Interviewer: The surface this minibinder covers on N-acetylglucosaminyldiphosphoundecaprenol N-acetyl-beta-D-mannosaminyltransferase is built from helices and loops, with hydrophobic side chains among acidic and basic ones.

The target sequence is: MTVDKVTSVPTVPIFGVQVSRLNMKDTLNVLIQAVKSRRPHQVITANPIMVMAALEDPVYMNVMKQAELIVPDGTGVVWAANYVGHPVPERVAGFDLLHELLAAGENYHWKVYLLGSTPEVIQATAQRVHELYPGITVCGKRDGFFGPNEDEAVIRAIREANPDLLFVARGADTQEPWIGKYKEQLGVPVMMGVGGSFDVISGKTKRAPKLFQKLRAEWVYRLLKEPSRYRRMLALPKFAVKVMREKENVTKV

The 86-residue binder starts as: TAMSPRSRAAYRALLRFAGRDSDDERLDVLRDFDADGTIDFREVRRVARRSAADREYYEFMKSYARRYADREPAARRILEQMERAE

The predicted pose of the binder on its target:
Amino acid sequence: MTVDKVTSVPTVPIFGVQVSRLNMKDTLNVLIQAVKSRRPHQVITANPIMVMAALEDPVYMNVMKQAELIVPDGTGVVWAANYVGHPVPERVAGFDLLHELLAAGENYHWKVYLLGSTPEVIQATAQRVHELYPGITVCGKRDGFFGPNEDEAVIRAIREANPDLLFVARGADTQEPWIGKYKEQLGVPVMMGVGGSFDVISGKTKRAPKLFQKLRAEWVYRLLKEPSRYRRMLALPKFAVKVMREKENVTKV
Amino acid sequence: TAMSPRSRAAYRALLRFAGRDSDDERLDVLRDFDADGTIDFREVRRVARRSAADREYYEFMKSYARRYADREPAARRILEQMERAE
């Protein structure tokens, strides 16, 4: 059996985006084989915002279509798959997949390159990865504050480190096109955009005060408003309305 | 310098909750913890003491569970486990 099984993965098309229908275990097994293949794989953790962005931007849609694996990260994508009669067996949250890949990589002594975020966050993330996953080698790290003039140098540094995994923490509108554009030059077997995951792992950002603010604000809002009005303020996202309106056309390629 | 398997599992549980961005996702995590039944909340509390940020993540999870305890059975059971661990 060849190691390149990613293209044979069962999927559900959501507006042309081929979302995988694998649970976490099978997703992990596919990605272990992708690493063994040494061929570049872009892994995208799809959510409704990304699908809607792809519908509005042909370049971004092409990035999504050329990705080797797209996992059902957003609960809205999981819902959409179920709504159109092709449910995914499990949500594969990108944060969870990041940690599962690192844990699996200890057994294989994988090398990981960490790209993005601030210098403080990336340094702290690398330290915590060492602590949590001592069998992993963090073979390089780089903050995300660089412009196109620096792309060649950043790519060269990554190639010279020869990682098994590349995790990119930038905005979804930036990280996925960047990985897609440079996929072959980067040459990393598994490349995944991780968004804000490094902020959480690092412990360097003031994420917790923001979380408490949101929790407190929702409590105050409910006391001041009727429950039905609260739910109206959480009106269905544009994605959900489009899925319901288009029904069987959602799964057309 | 390496964390024990028990400490790593506890710390991953803490980060899994803290890493969610929506109420639905956080409730799903609490339901998963409840269904799993193997989360050691004494160890979660202990590993959270490693930094101020981790302590805040722990306190947020407890506050969140308390807020939803009347509406979500999993949140109530998790809250009870966290309180017993203290």

How should we read the effects of mutating the binder?

Designer: All structures and binding outcomes here are inferred by computation, not measured. Each mutant is built on, and compared with, the best design so far, called the reference.

Interviewer: What does p.Ala53Arg do in helix 4?

Designer: Predicted binding is weaker. Ala53 rests against the target's Gly203, whereas the mutant has no reliable bound arrangement. Arginine may be too bulky so near the target backbone, and alanine stays.

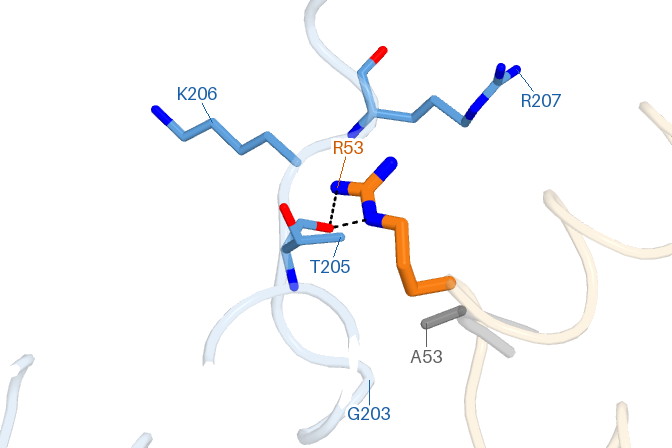
The p.Ala53Arg site near target Gly203, Thr205, Lys206 and Arg207, with the old side chain gray, the new one orange and target residues blue. Throughout, dashed lines are the polar contacts of just the one model drawn; a bond that most other predictions lack is treated as absent in the text.

Interviewer: And next door, p.Asp54Gly?

Designer: That is computed to be favorable and becomes the reference. Glycine gives up a salt bridge to target Arg128, and the binder shifts. Its Asp21 now pairs with target Arg222, while its Met3 and Arg8 gain packing against target Glu131 and Pro134, respectively. Binder Tyr11 loses its hydrogen bond to Arg128, and binder Arg16 leaves target Asp96. The new placement seems to outweigh those losses.

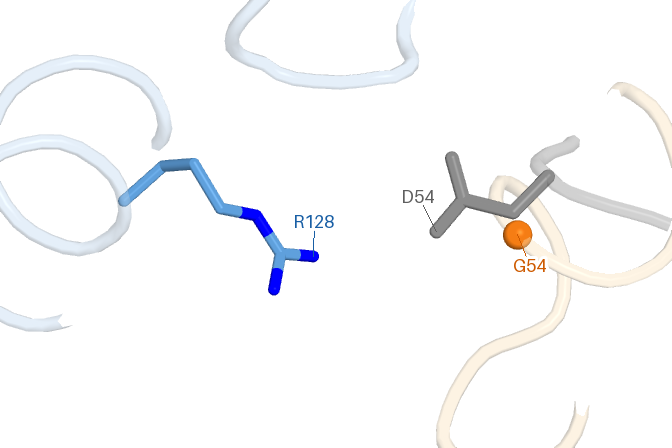
The p.Asp54Gly site with target Arg128.

Interviewer: How does p.Tyr57Leu fare, a turn along that helix?

Designer: It is expected to reduce affinity. Tyr57 lies against target Gly203 and Thr205, hydrogen bonding to that threonine and the backbone of target Val200. Leucine has no hydroxyl for such bonds, which may be why the mutant cannot be placed with confidence.

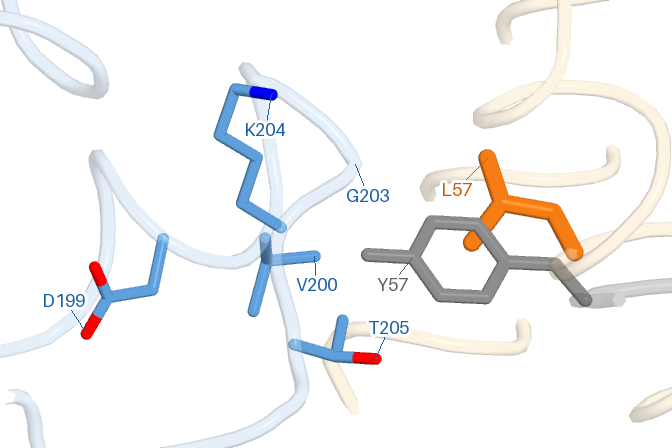
The p.Tyr57Leu site with target Val200, Gly203 and Thr205.

Interviewer: What about p.Met3Arg, in the N-terminal loop?

Designer: Predicted binding is far weaker. Met3 leans on target Glu131 and Leu132 and shares a backbone hydrogen bond with Glu131. With arginine, no dependable complex emerges. A positive charge may be poorly suited to a spot beside that leucine and the target's Arg128.

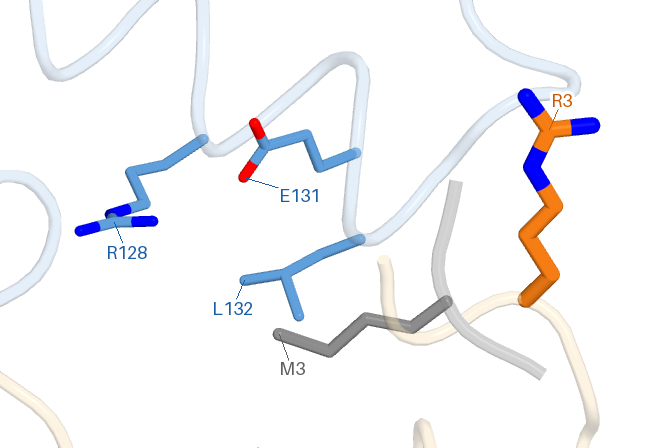
The p.Met3Arg site with target Arg128, Glu131 and Leu132.

Interviewer: In helix 1, what follows from p.Arg12Ser?

Designer: It is computed to be strongly unfavorable. Arg12 forms a salt bridge with target Glu100 and meets target Tyr133 through both packing and a hydrogen bond. Small, polar serine probably replaces little of this, though the mutant's placement is too uncertain to tell.

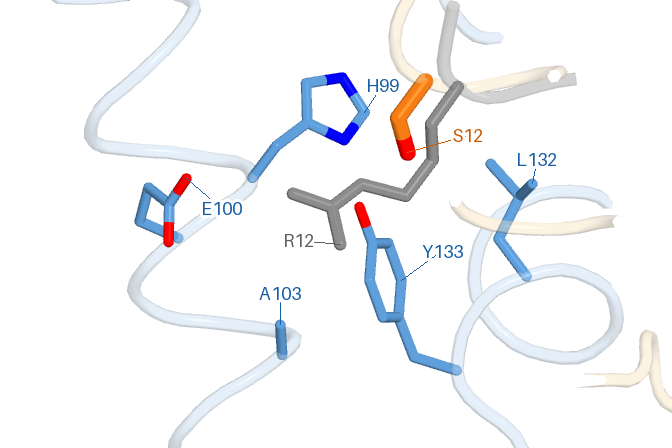
The p.Arg12Ser site with target His99, Glu100 and Tyr133.

Interviewer: What does reversing a charge in helix 2 with p.Asp32Arg do?

Designer: The modelled interface improves, and this mutant becomes the reference. Asp32 has no lasting partner, while arginine just reaches target Glu90. Elsewhere, binder Arg16 gains a salt bridge with target Glu100, although the binder's N-terminus loses contacts with target Glu131 and Pro134. A positive charge plausibly suits the neighborhood of Glu90 better than a negative one.

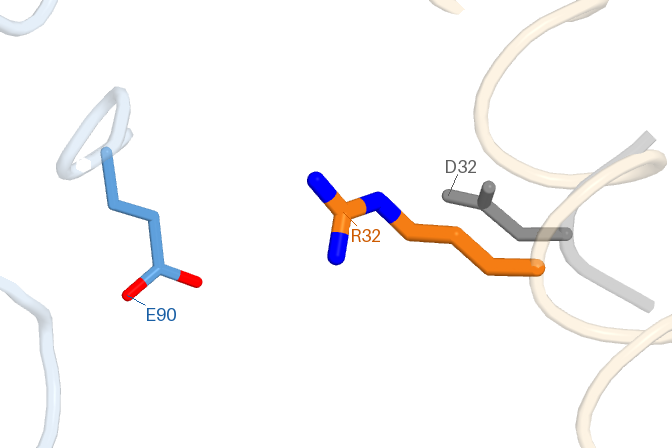
The p.Asp32Arg site with target Glu90.

Interviewer: And p.Tyr11Glu, back in helix 1?

Designer: Predicted binding is weaker, so tyrosine stays. Its ring lies against target Arg128 and Leu132. Glutamate still touches Leu132 and makes a salt bridge with Arg128, and contacts appear elsewhere, but binder Met3 comes off Leu132. A charge pair apparently cannot substitute for a broad aromatic surface here.

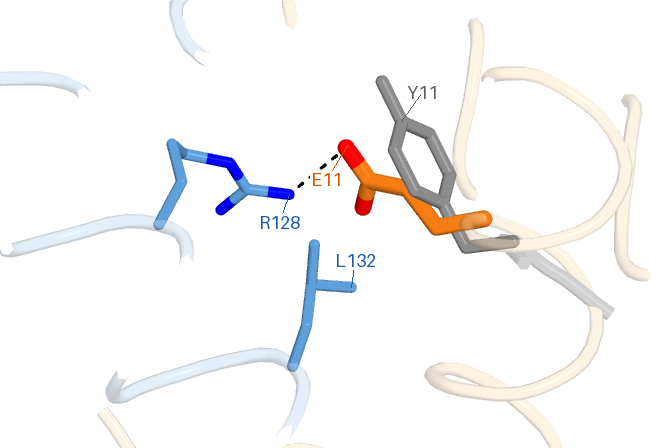
The p.Tyr11Glu site with target Arg128 and Leu132.

Interviewer: What happens with p.Phe60Ser in helix 4?

Designer: It is expected to enhance affinity and is carried forward. Phe60 sits against target Gln213, whereas serine only grazes target Arg207, and a backbone hydrogen bond between binder Ala18 and that arginine disappears. A small polar group may suit these polar surroundings, but the contacts do not explain the gain.

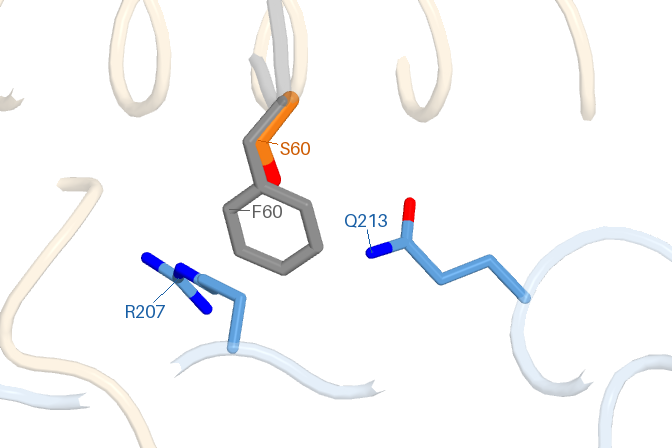
The p.Phe60Ser site with target Arg207 and Gln213.

Interviewer: How does p.Met3Leu compare?

Designer: Predicted binding is about the same, and the reference keeps methionine. Leucine only brushes target Glu131 and Leu132, where methionine makes fuller contact, so close packing by this loop residue seems to contribute little.

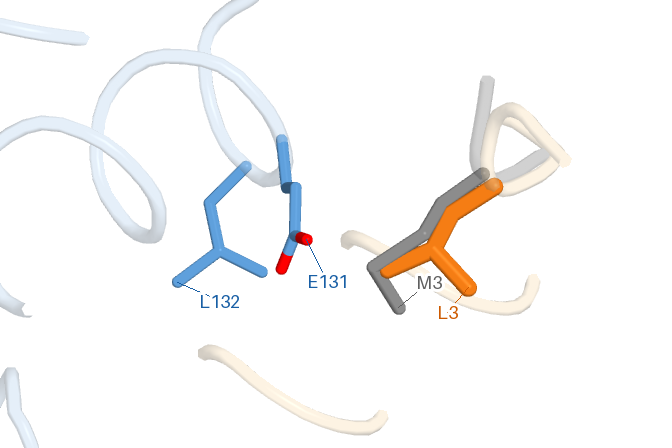
The p.Met3Leu site with target Glu131 and Leu132.

Interviewer: What about p.Ala53Ile?

Designer: The modelled interface deteriorates sharply. Both side chains touch target Gly203, so the contacts alone give no reason. Since arginine is also computed to be unfavorable here, I infer that helix 4 needs a small residue to sit close against the target's loop.

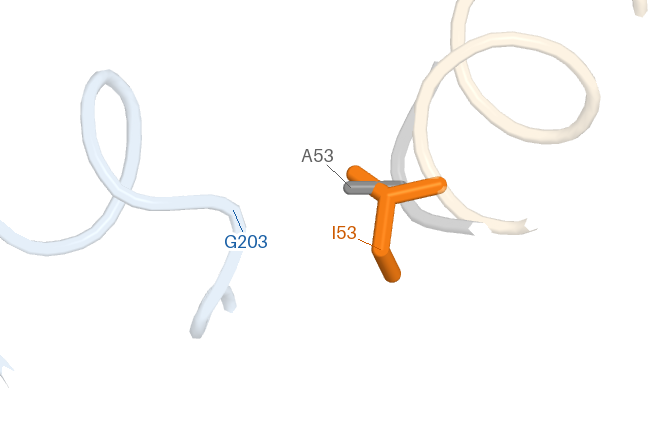
The p.Ala53Ile site with target Gly203.

Interviewer: What does p.Tyr57Leu do now that the reference carries Arg32 and Ser60?

Designer: Predicted binding is much weaker. Tyrosine hydrogen bonds to the backbone of target Val200, while leucine finds no stable contact. In both backgrounds, hydrophobicity seems a poor replacement for tyrosine's reach and hydroxyl.

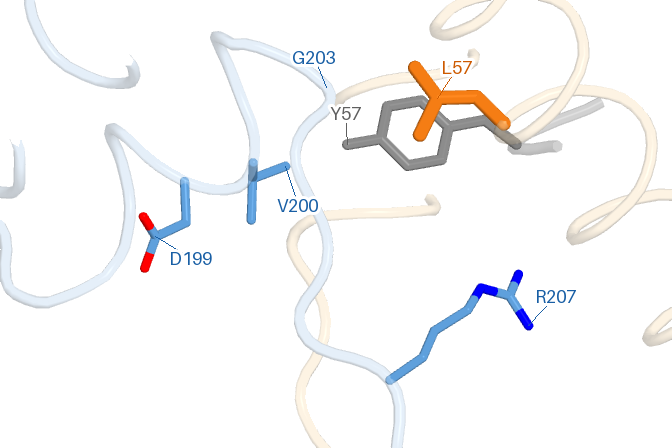
The p.Tyr57Leu site with target Asp199, Val200, Gly203 and Arg207.

Interviewer: And p.Arg20Ala, in the loop after helix 1?

Designer: Predicted binding is stronger, making this the reference. Arg20 pairs with target Asp96 but also sits near the positive charge of target Arg91. Alanine has neither interaction and merely skims target Arg207. Binder helix 2 gains contacts: Asp24 with target Thr75, Arg32 with target Glu90, and a salt bridge from Asp28 to target Arg91. Removing bulk and repulsion may let that helix settle in.

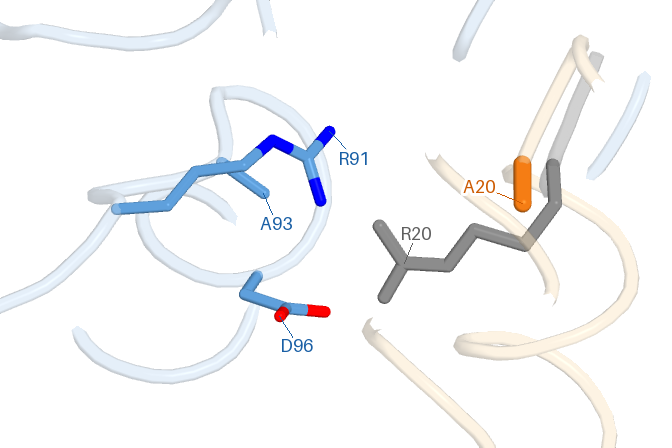
The p.Arg20Ala site with target Arg91, Ala93 and Asp96.

Interviewer: What is the effect of p.Arg12Val?

Designer: It is computed to be roughly neutral, so arginine stays. In this reference, Arg12 pairs with target Glu106, hydrogen bonds to the backbone of target Leu132 and rests on target Tyr133. Valine instead meets target His99, while binder Arg8 takes over Glu106 and Tyr133. That substitution of partners may offset the loss.

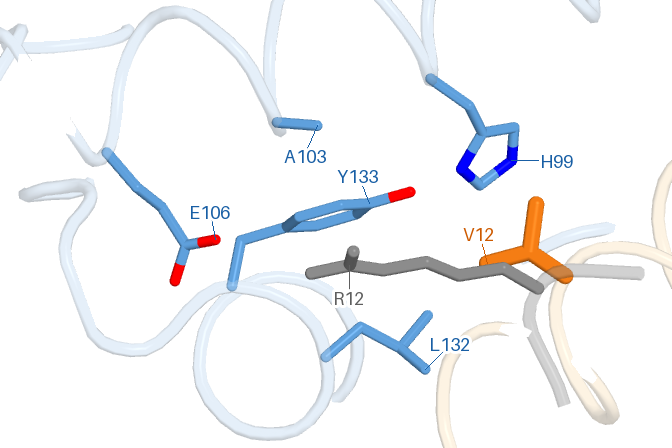
The p.Arg12Val site with target His99, Glu106, Leu132 and Tyr133.

Interviewer: And p.Arg12Trp at the same position?

Designer: That mutation is expected to reduce affinity. Tryptophan trades arginine's contacts for packing against target Phe95 and His99. Binder Arg8 again picks up target Glu106, but binder Arg16 switches from target Glu100 to Asp96, and binder Arg32 loses its packing with target Glu90. The large ring may disturb how the binder sits more than valine does.

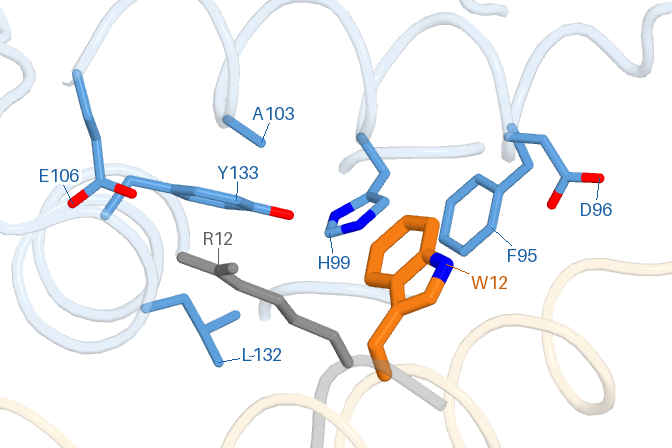
The p.Arg12Trp site with target Phe95, His99, Glu106 and Tyr133.

Interviewer: Further along helix 1, what does p.Leu15Ser do?

Designer: The modelled interface deteriorates greatly. Leu15 nestles among target Phe95, His99 and Val200, and serine retains only Phe95. Binder Tyr57 also loses its hydrogen bond to Val200. New polar contacts elsewhere apparently cannot make up for leaving this largely hydrophobic patch poorly filled.

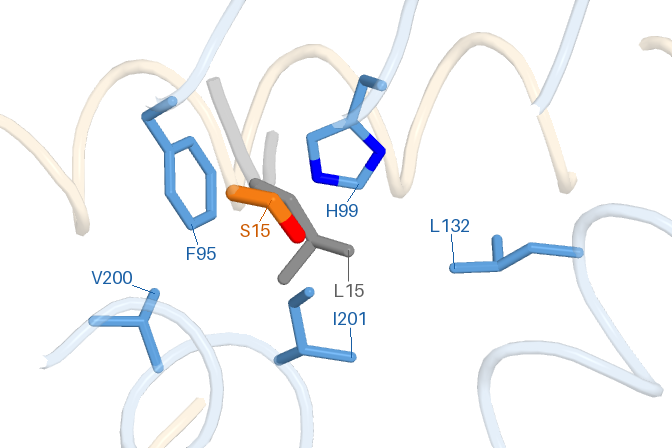
The p.Leu15Ser site with target Phe95, His99 and Val200.

Interviewer: How about p.Ala18Glu, in the same helix?

Designer: It is computed to be unfavorable. Alanine lightly touches target Val200 and Arg207, while glutamate presses against both and forms a salt bridge with the arginine. However, binder Asp21 loses its salt bridge to target Arg222, and binder Tyr64 its hydrogen bond to target Glu218. The local gain seems to cost more elsewhere.

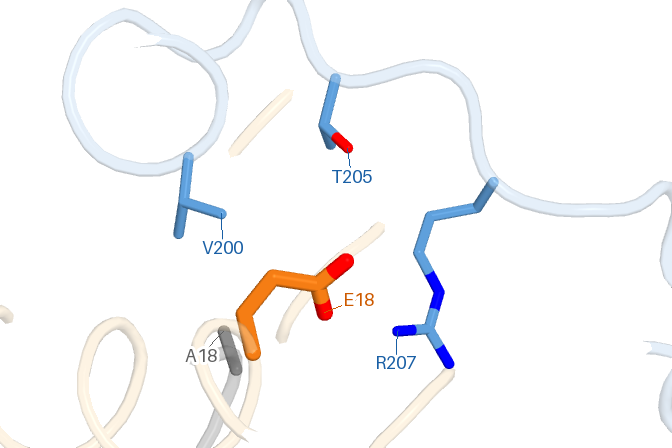
The p.Ala18Glu site with target Val200, Thr205 and Arg207.

Interviewer: What comes of p.Ala20Trp?

Designer: Predicted binding is far weaker. In place of alanine's faint contact with target Arg207, tryptophan lies on target Arg91 and Ala93. Other contacts form, but those that helix 2 gains with alanine at this position are lost. As with arginine, bulk here probably keeps that helix from its preferred position.

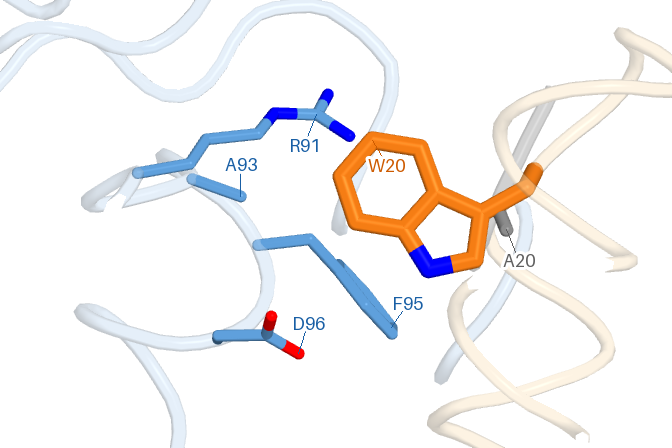
The p.Ala20Trp site with target Arg91, Ala93, Phe95 and Asp96.

Interviewer: And p.Met3Ala?

Designer: Expected affinity is essentially unchanged, and methionine remains. Alanine gives up the contact with target Leu132 without finding another. Together with the leucine result, this suggests that arginine's penalty comes from what it introduces, more than from losing methionine.

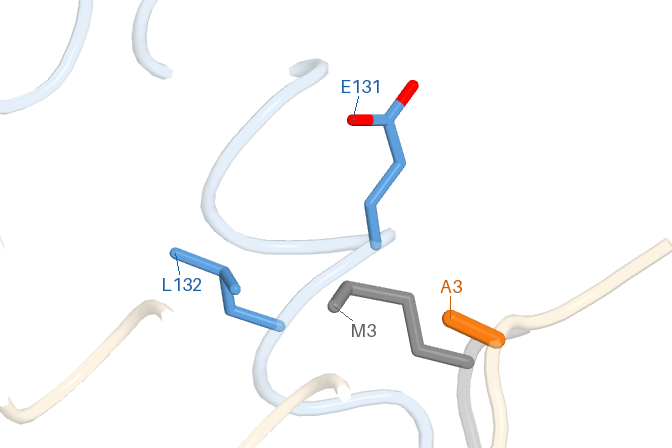
The p.Met3Ala site with target Glu131 and Leu132.

Interviewer: Which design ranks highest overall?

Designer: The one carrying p.Arg20Ala/p.Asp32Arg/p.Asp54Gly/p.Phe60Ser. Its predicted binding is far stronger than the starting design's, and its interface is modelled with confidence.

Its sequence is: TAMSPRSRAAYRALLRFAGADSDDERLDVLRRFDADGTIDFREVRRVARRSAAGREYYESMKSYARRYADREPAARRILEQMERAE

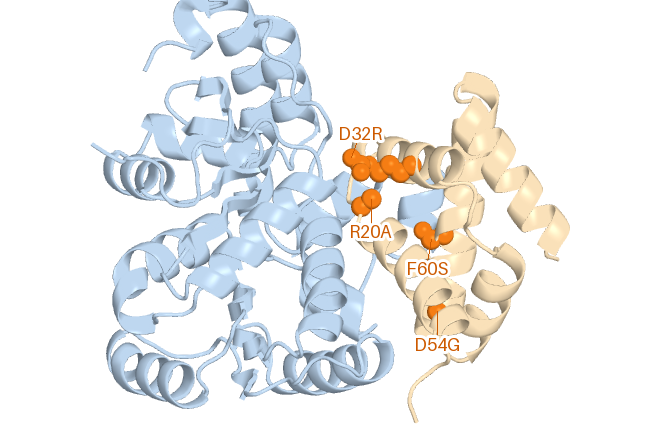
The whole final complex, with the target pale blue, the binder pale orange and side chains that differ from the start as orange spheres.

Interviewer: So what does this target want from a binder?

Designer: The predictions favor a hydrophobic Leu15 against target Phe95, His99 and Val200, an aromatic Tyr11 over target Arg128 and Leu132, and Tyr57 reaching the target backbone at Val200. Around these, they favor complementary charges: binder Arg32 at target Glu90, binder Glu25 and Asp28 at target Arg91, and binder Asp21 at target Arg222.

They also favor small binder residues, with alanine at positions 18, 20 and 53, glycine at 54 and serine at 60. Position 12 accepts arginine or valine but fares worse with serine or tryptophan, and position 3 tolerates methionine, leucine or alanine but not arginine. The predictions argue against bulk at 20 and 53, and against adding a salt bridge at the expense of existing packing or neighboring bonds.